# An antibody Fv against an Actinomadura nuclear transport factor 2 family protein

Target sequence: MTNKEIVQRALAELLTTGSTEGLRPLLSEGFVHHRPDASSTRDEWLAAVEAALTPLAGMEVEIGHLLADGEHVVLHTRRRIPDGPEIAVVDIWRIDDGLLAEAWEIIEPLAQAQTNLTWWAPTPTPAPAR

Starting Fv, with its heavy and light chains each numbered sequentially: VH: QVQLQESGPGLVAPSQSLSITCTVSGFSLTSLLFNWVRQPPGKGLEWLGMIFQEDYIEYNSALKSRLSISKDNSKSQVFLKMNSLHTDDTARYYCARTGLAPREYWGQGTTVTVSS VL: DIVLTQSPASLSASVGETVTITCRASGNVDKAVAWYQQKQGKSPQLLVYYTSKLIDGVPSRFSGSGSGTQYSLKINSLQPDDFGSYYCQHRYSVPFTFGGGTKLEIK

Predicted complex (target, then binder):
């Protein structure tokens, strides 16, 4: 299986079963999931995903891009959450020995996207201390 | 609103091929997972295969040598092709879309009769 | 391939009764079992997935249970709208086979 197919299989497994139990054997024992501000072990991450399945029932997901380079696969999605905002998500997966070994997730809520544009007007670098 | 509608040939002769088109409206075909299922008259449901997002495809192993599933995002269509038809392939054919737990959308199905 | 044996093949019951339909798998399906309702002339509708999780809008009088190779769907206090055919399906491994079906008829 290609690295793209491994990621696709993991997503298909979750959708097909509606549980994270079929996902567990596709993750390495040392799997780590990263948010910009926190990391989770395999078991912590699987528990969080399982807990989210019920409140996110009916979430629509559109894939914008699925790209692979070396050990990494990038999955770019748009998601519409029931009773919540629409979000753009980028997941970067690292595959090692046929298993999902590491992931990074970046989420941009569309409701905050305009406010976040203040980043494009950066503050000038302070002058060096004398 | 999400809708799926199958269209197929109706009557087909044995040894020939069938093609069924599932036309999807109300969401993008880059949405995640589509299944094909058939039901012979008076009988139960048989899973035929699935296509997940890009080109990840799985087939019922008993039929794999005769089946092909594909999609065309520009037309919002998913396709099922089956070669070397037998009279036993007479059935109502369904396409179904599976979303993140637990939303499923089914077409009404289209009947294909394999007979001389 | 995992074969699902569904029983009974047909069942007659009255409104208000409680019925149970069973589904036995030829191998472990690790709770990846779904249940469908199909009314005559209509497409199947998913009721239950992953053994016991109800689809939104499905009445709580429907319940699924099981583990390993044995699974069941229970319908409490049957209503007129519940009559039709029921199918189990496993989603553990390709192919995702269905049980043979149970026709639930009004007595």
């Amino acid at each position: 299986m290609t690295n793209k197919e491994i990621v696709q299989r993991a997503l298909a497994e979750l959708l097909t079963t509606g549980s994270t139990e079929g996902l567990r054997p596709l993750l390495s024992e040392g799997f780590v999931h990263h948010r910009p501000d926190a990391s989770s072990t395999r078991d912590e991450w699987l528990a969080a995903v399982e807990a989210a399945l019920t409140p996110l029932a009916g979430m629509e997901v559109e894939i914008g891009h699925l790209l692979a380079d070396g050990e990494h696969v990038v999955l770019h999605t748009r998601r519409r959450i029931p009773d919540g905002p629409e979000i753009a998500v980028v997941d970067i997966w690292r595959i090692d020995d046929g298993l999902l070994a590491e992931a990074w997730e970046i989420i941009e809520p569309l409701a905050q996207a305009q406010t976040n544009l203040t980043w494009w007007a950066p503050t000038p670098t302070p002058a060096p201390a004398r | 609103q999400v809708q799926l509608q199958e269209s197929g040939p109706g009557l087909v002769a044995p040894s020939q091929s069938l093609s069924i088109t599932c036309t999807v409206s109300g969401f993008s075909l880059t949405s995640l997972l589509f299944n094909w299922v058939r039901q012979p008259p008076g009988k139960g449901l048989e899973w035929l295969g699935m296509i997940f997002q890009e080109d990840y495809i799985e087939y019922n192993s008993a039929l794999k040598s005769r089946l092909s599933i594909s999609k065309d995002n520009s037309k919002s269509q998913v396709f099922l092709k089956m070669n070397s038809l037998h009279t036993d392939d007479t059935a109502r054919y369904y396409c179904a879309r599976t979303g993140l737990a637990p939303r499923e959308y089914w077409g009404q199905g289209t009947t294909v009769t394999v007979s001389s | 391939d995992i074969v699902l044996t569904q029983s009974p093949a047909s069942l007659s019951a009255s409104v208000g009764e409680t019925v149970t339909i069973t589904c036995r798998a030829s191998g472990n399906v690790d709770k990846a079992v779904a249940w469908y309702q199909q009314k005559q002339g209509k497409s199947p509708q998913l009721l239950v997935y992953y053994t016991s999780k109800l689809i939104d809008g499905v009445p709580s009088r429907f319940s699924g249970s099981g583990s390993g190779t044995q699974y069941s769907l229970k319908i409490n206090s049957l209503q007129p709208d519940d009559f039709g055919s029921y199918y189990c399906q496993h989603r553990y491994s390709v192919p995702f086979t269905f049980g043979g079906g149970t026709k639930l008829e009004i007595k």

Nothing was measured in a laboratory: all structures were predicted, and each effect was judged from the computed interface.

## The heavy CDR-H2 and CDR-H3 loops

The first step, heavy F52M, replaced a ring lying against target Gln8, Leu11 and Leu15. Predicted affinity rose, and the mutation was kept. Methionine traded target Leu15 for Ala12, while heavy Thr98 picked up the Leu15 contact. A flexible, nonaromatic hydrophobic side chain may have fitted this helix more easily.

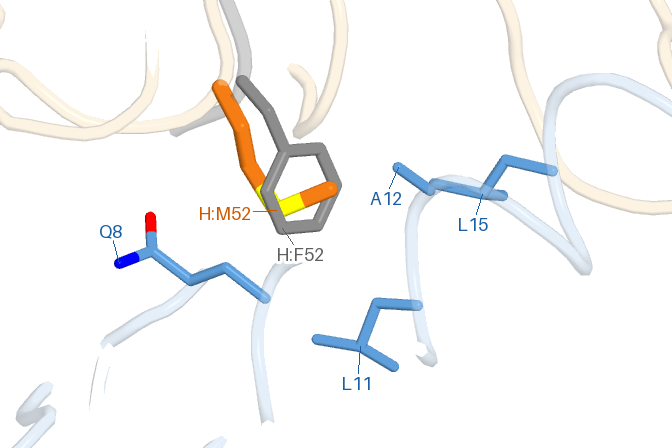
Heavy F52M, with the old side chain gray, the new one orange, and target Gln8, Leu11, Ala12 and Leu15 blue. Dashes in these pictures mark polar contacts in a single prediction; the text follows the consensus of the predictions, so the two can differ.

Next came heavy Y56D+R97N with light Y49T. Heavy Tyr56 had covered target Gln8, Arg9 and Ala12, heavy Arg97 had paired with target Glu60, and light Tyr49 had touched target Gly18. The variant ranked far lower than the best design so far and was dropped. No reliable pose emerged, so lost aromatic packing and a lost salt bridge were only possible causes.

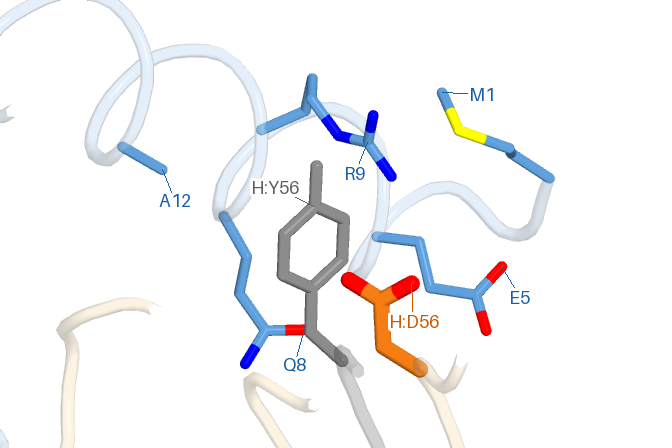
Heavy Y56D beside target Glu5, Gln8, Arg9 and Ala12.

Before heavy M52L+G99T+L100I, the methionine touched target Gln8, Leu11 and Ala12, the glycine grazed Leu15, and the leucine sat among Leu14, Leu15, Leu53, Leu56 and Met59. The predicted effect was positive, and all three mutations were carried forward. Heavy Leu52 retained target Gln8 and Leu11, and heavy Thr99 reached target Gly58. Heavy Ile100 lay against target Leu15, Leu56 and Met59 and made a main-chain hydrogen bond with Gly58. Pairing with this strand may have helped, although no mutation was isolated.

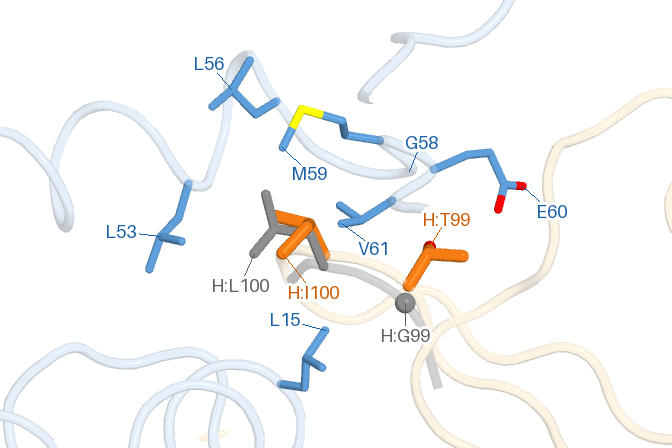
Heavy G99T+L100I near target Leu15, Leu56, Gly58 and Met59.

Heavy Q53Y+Y56D+I100V altered that isoleucine, the tyrosine over target Gln8, Arg9 and Ala12, and a glutamine that only brushed Gln8 and Ile63. It scored far below the best design so far and was discarded. Heavy Tyr53 gained contacts around target Ile63, and heavy Val100 still paired with the strand but lost target Leu56. Heavy Asp56 formed a salt bridge with target Arg9 but also approached Glu5. Charge repulsion and thinner hydrophobic packing plausibly outweighed the gains.

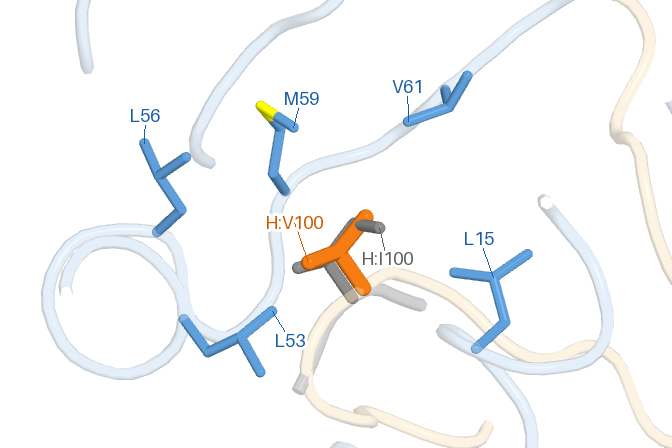
Heavy I100V among target Leu15, Leu56 and Met59.

Heavy Y56T+A101S with light R91K changed the same tyrosine, an alanine against target Leu53 and Ala57, and an arginine hydrogen-bonded to the backbone of target Thr16. Predicted affinity fell sharply, and none was kept. Heavy Thr56 and Ser101 formed hydrogen bonds to target Gln8 and Leu53, respectively. However, light Lys91 merely touched target Thr16, and heavy Asp55 lost its bond to target Gln8. The new polar contacts apparently could not replace the ring's packing and the former bonds.

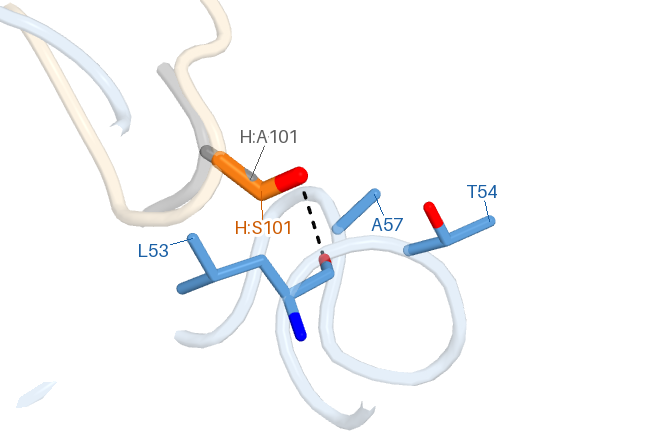
Heavy A101S next to target Leu53, Thr54 and Ala57.

In heavy Q53E+T99L+P102N, the outgoing residues made little contact: glutamine skimmed target Gln8 and Ile63, threonine rested on Gly58, and proline grazed Leu15 and Gly18. This step ranked higher and became the best design so far. Heavy Glu53 settled against target Ile63, heavy Leu99 spanned target Gly58 and Glu60, and heavy Asn102 hydrogen-bonded to the backbone of target Leu15 and Thr16. Heavy Leu29 also engaged target Glu60 and Arg80. An amide suits the free carbonyls at a helix end, but fuller strand packing could equally have explained the gain.

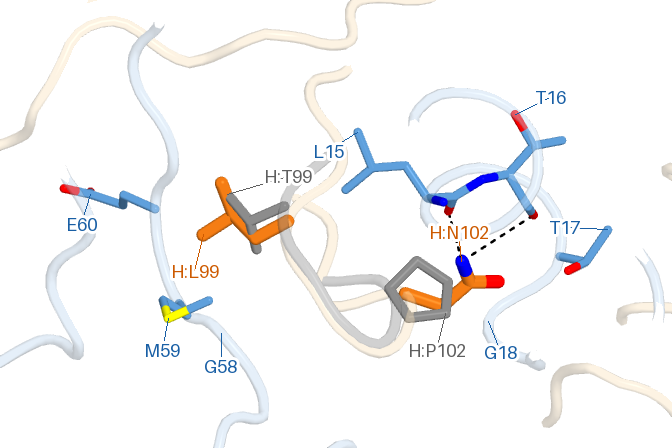
Heavy T99L+P102N with target Leu15, Thr16, Gly58 and Glu60.

## Light CDR-L2, heavy CDR-H1 and the loops between them

Heavy I100L+N102A with light K53R replaced the isoleucine on the hydrophobic patch, the newly bonded asparagine, and a lysine linking target Glu50 and the Gly18 backbone. The set was predicted to be tolerated, with no clear gain, and was not adopted. Light Arg53 preserved both links, and heavy Leu100 exchanged target Leu15 for Leu14 and Leu53. Heavy Ala102 lost the amide's bonds, which were therefore either dispensable or compensated.

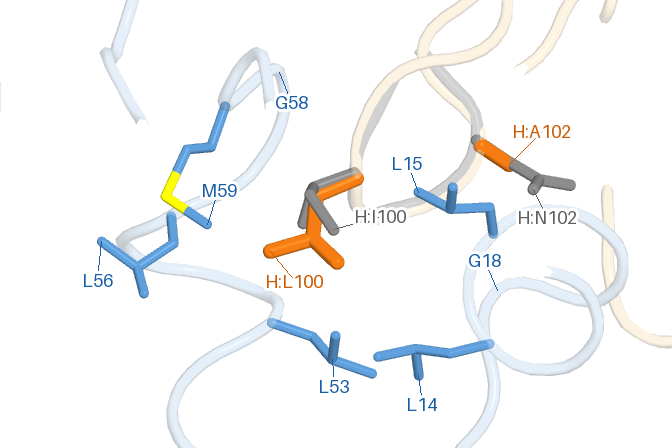
Heavy I100L+N102A near target Leu14, Leu15, Gly18 and Met59.

Heavy L29S+L52W+L99T removed three leucines, which had touched target Glu60, Glu62 and Arg78 through Arg80; Gln8; and Gly58 and Glu60, respectively. The predicted effect was strongly negative, so the leucines stayed. Heavy Ser29 hardly reached the target, and heavy Thr99 lost target Glu60. Heavy Trp52 spread over target Leu11, Ala12 and Leu15, while heavy Leu32 lost its Leu15 contact, suggesting crowding by the large ring.

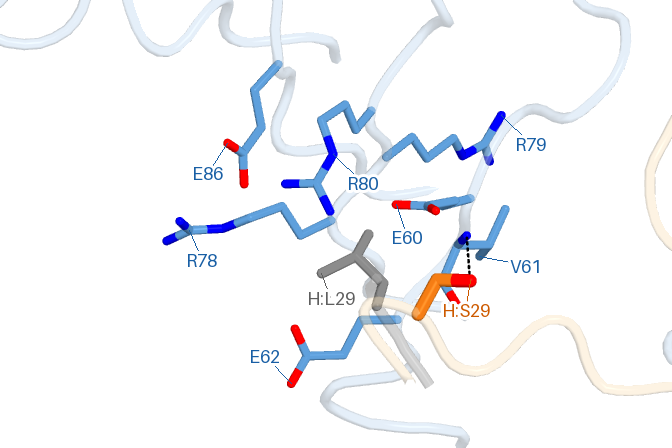
Heavy L29S facing target Glu60, Glu62, Arg78 and Arg80.

Heavy L99P with light K53I+R91M changed the leucine over target Gly58 and Glu60 and the basic residues bonded to target Gly18, Glu50 and Thr16. This combination was predicted to be severely damaging and was set aside. The Fv could not be placed with confidence. Neither new light-chain side chain could donate hydrogen bonds, and proline might have distorted CDR-H3.

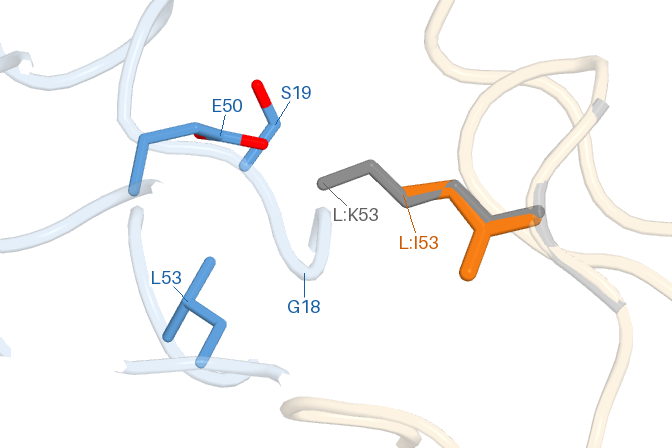
Light K53I, overlaid on the earlier pose, near target Gly18 and Glu50.

The following step joined heavy L52N+I100V to light Y49Q, at positions touching target Gln8, the patch around Met59, and Gly18, respectively. It ranked far lower and was abandoned. With no dependable pose, contacts could not explain the drop, although every mutation reduced nonpolar surface.

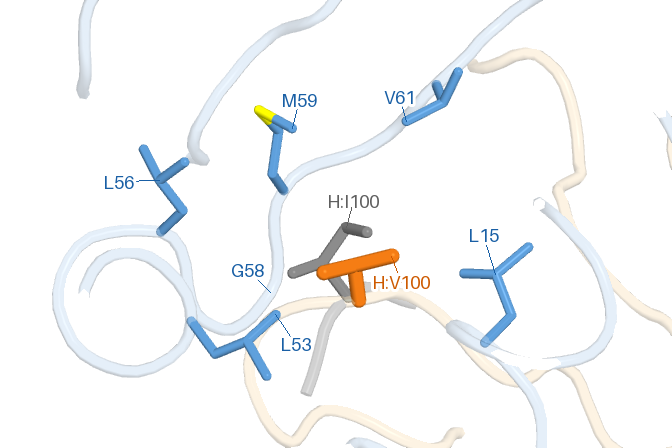
Heavy I100V, superimposed on the earlier pose, with target Leu15, Leu56 and Met59.

Heavy L29K alone replaced the leucine lying across target Glu60, Glu62 and Arg78 through Arg80. Predicted affinity was essentially unchanged, and leucine was retained. Lysine found no stable partner, while heavy Phe27 gained contact with target Glu60. The leucine's broad contact thus seemed to contribute less than its appearance suggested.

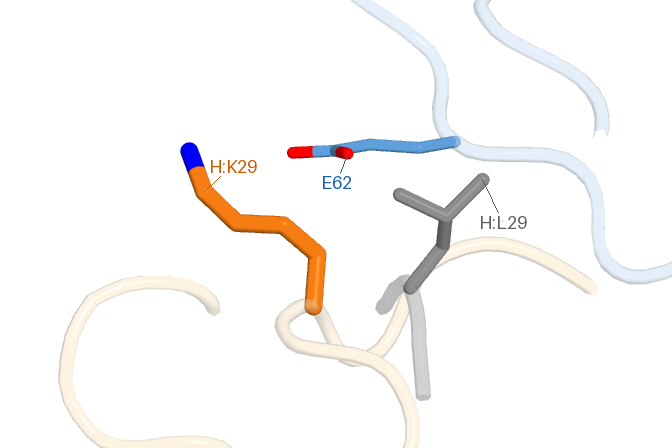
Heavy L29K near target Glu62, with the old binder laid onto the new pose.

Heavy S28L+T30L+N102Y exchanged a serine hydrogen-bonded to target Glu60, a threonine against Glu62, and the asparagine bonded to Leu15 and Thr16. The design scored far below the best design so far and went no further. Heavy Leu28 reached target Arg80, heavy Leu30 made scant contact, and heavy Tyr102 lay on target Thr17 and Gly18 without the amide's bonds. Heavy Arg97 and Leu99 both lost target Glu60, so a disturbed network around that acid may have contributed.

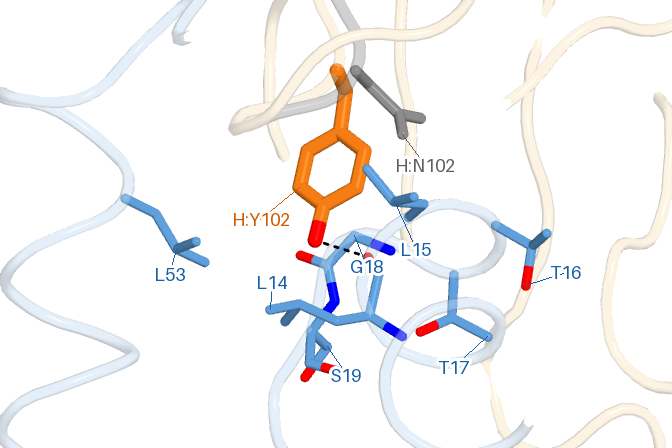
Heavy N102Y beside target Leu15, Thr16, Thr17 and Gly18.

Light K53R, now by itself, changed the lysine bridging target Gly18 and Glu50. Its predicted effect was neutral, and lysine stayed. Arginine made the same hydrogen bond and salt bridge, suggesting that either cation served.

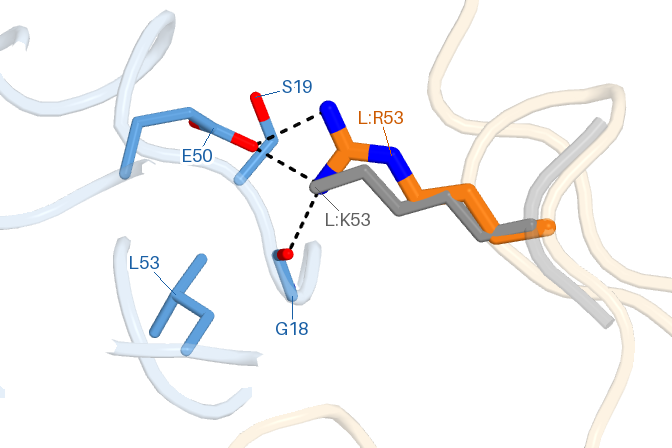
Light K53R with target Gly18, Ser19, Glu50 and Leu53.

Heavy L52Y with light Y49F+R91I altered residues contacting target Gln8, Gly18 and Thr16, respectively. Predicted affinity fell steeply, and the mutations were rejected. No trustworthy pose was available, but renewed bulk at heavy position 52 and the loss of light-chain hydrogen-bond donors were candidate causes.

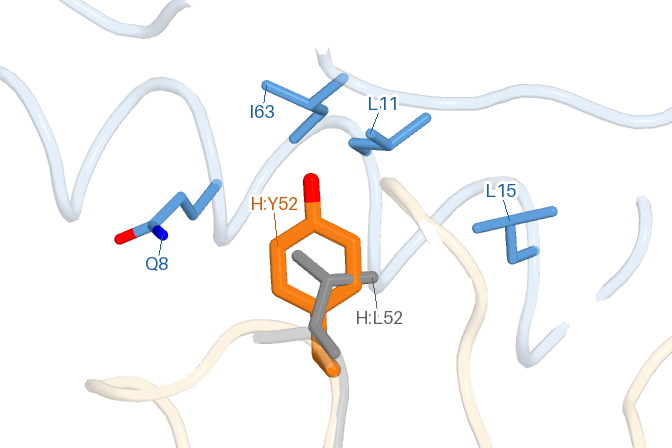
Heavy L52Y, placed on the earlier pose, near target Gln8, Leu11, Leu15 and Ile63.

## The whole interface

The best design overall carried heavy F52L+Q53E+G99L+L100I+P102N and an unchanged light chain. It ranked far higher than the start, with a confidently predicted interface.

Final sequence: VH: QVQLQESGPGLVAPSQSLSITCTVSGFSLTSLLFNWVRQPPGKGLEWLGMILEEDYIEYNSALKSRLSISKDNSKSQVFLKMNSLHTDDTARYYCARTLIANREYWGQGTTVTVSS VL: DIVLTQSPASLSASVGETVTITCRASGNVDKAVAWYQQKQGKSPQLLVYYTSKLIDGVPSRFSGSGSGTQYSLKINSLQPDDFGSYYCQHRYSVPFTFGGGTKLEIK

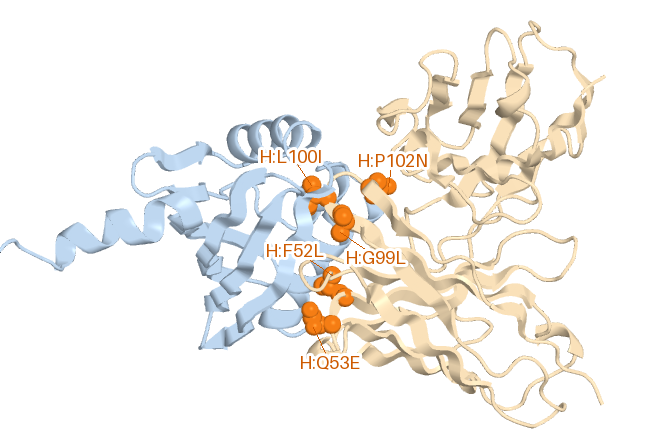
The final complex, with the target pale blue, the binder pale orange and the changed side chains as orange spheres.

Along the target's first helix, the predictions favored a medium-sized, nonaromatic hydrophobic residue at heavy position 52, the only site with an isolated gain, alongside heavy Tyr56. On the patch around target Met59, they favored isoleucine or leucine at heavy position 100, with its backbone paired to the strand. Nearby, heavy Arg97 and Leu99 held target Glu60. The preferred light chain offered Arg91 to target Thr16, Tyr49 to target Gly18, and a cation at position 53 to target Glu50. Heavy position 29 accepted lysine as well as leucine.

The predictions disfavored designs with aromatic or polar residues at heavy 52, short polar residues at heavy 56, valine at heavy 100, tyrosine at heavy 102, or replacements for light Tyr49 and Arg91. Most of these warnings came from combined mutations, so each one's individual cost remained uncertain.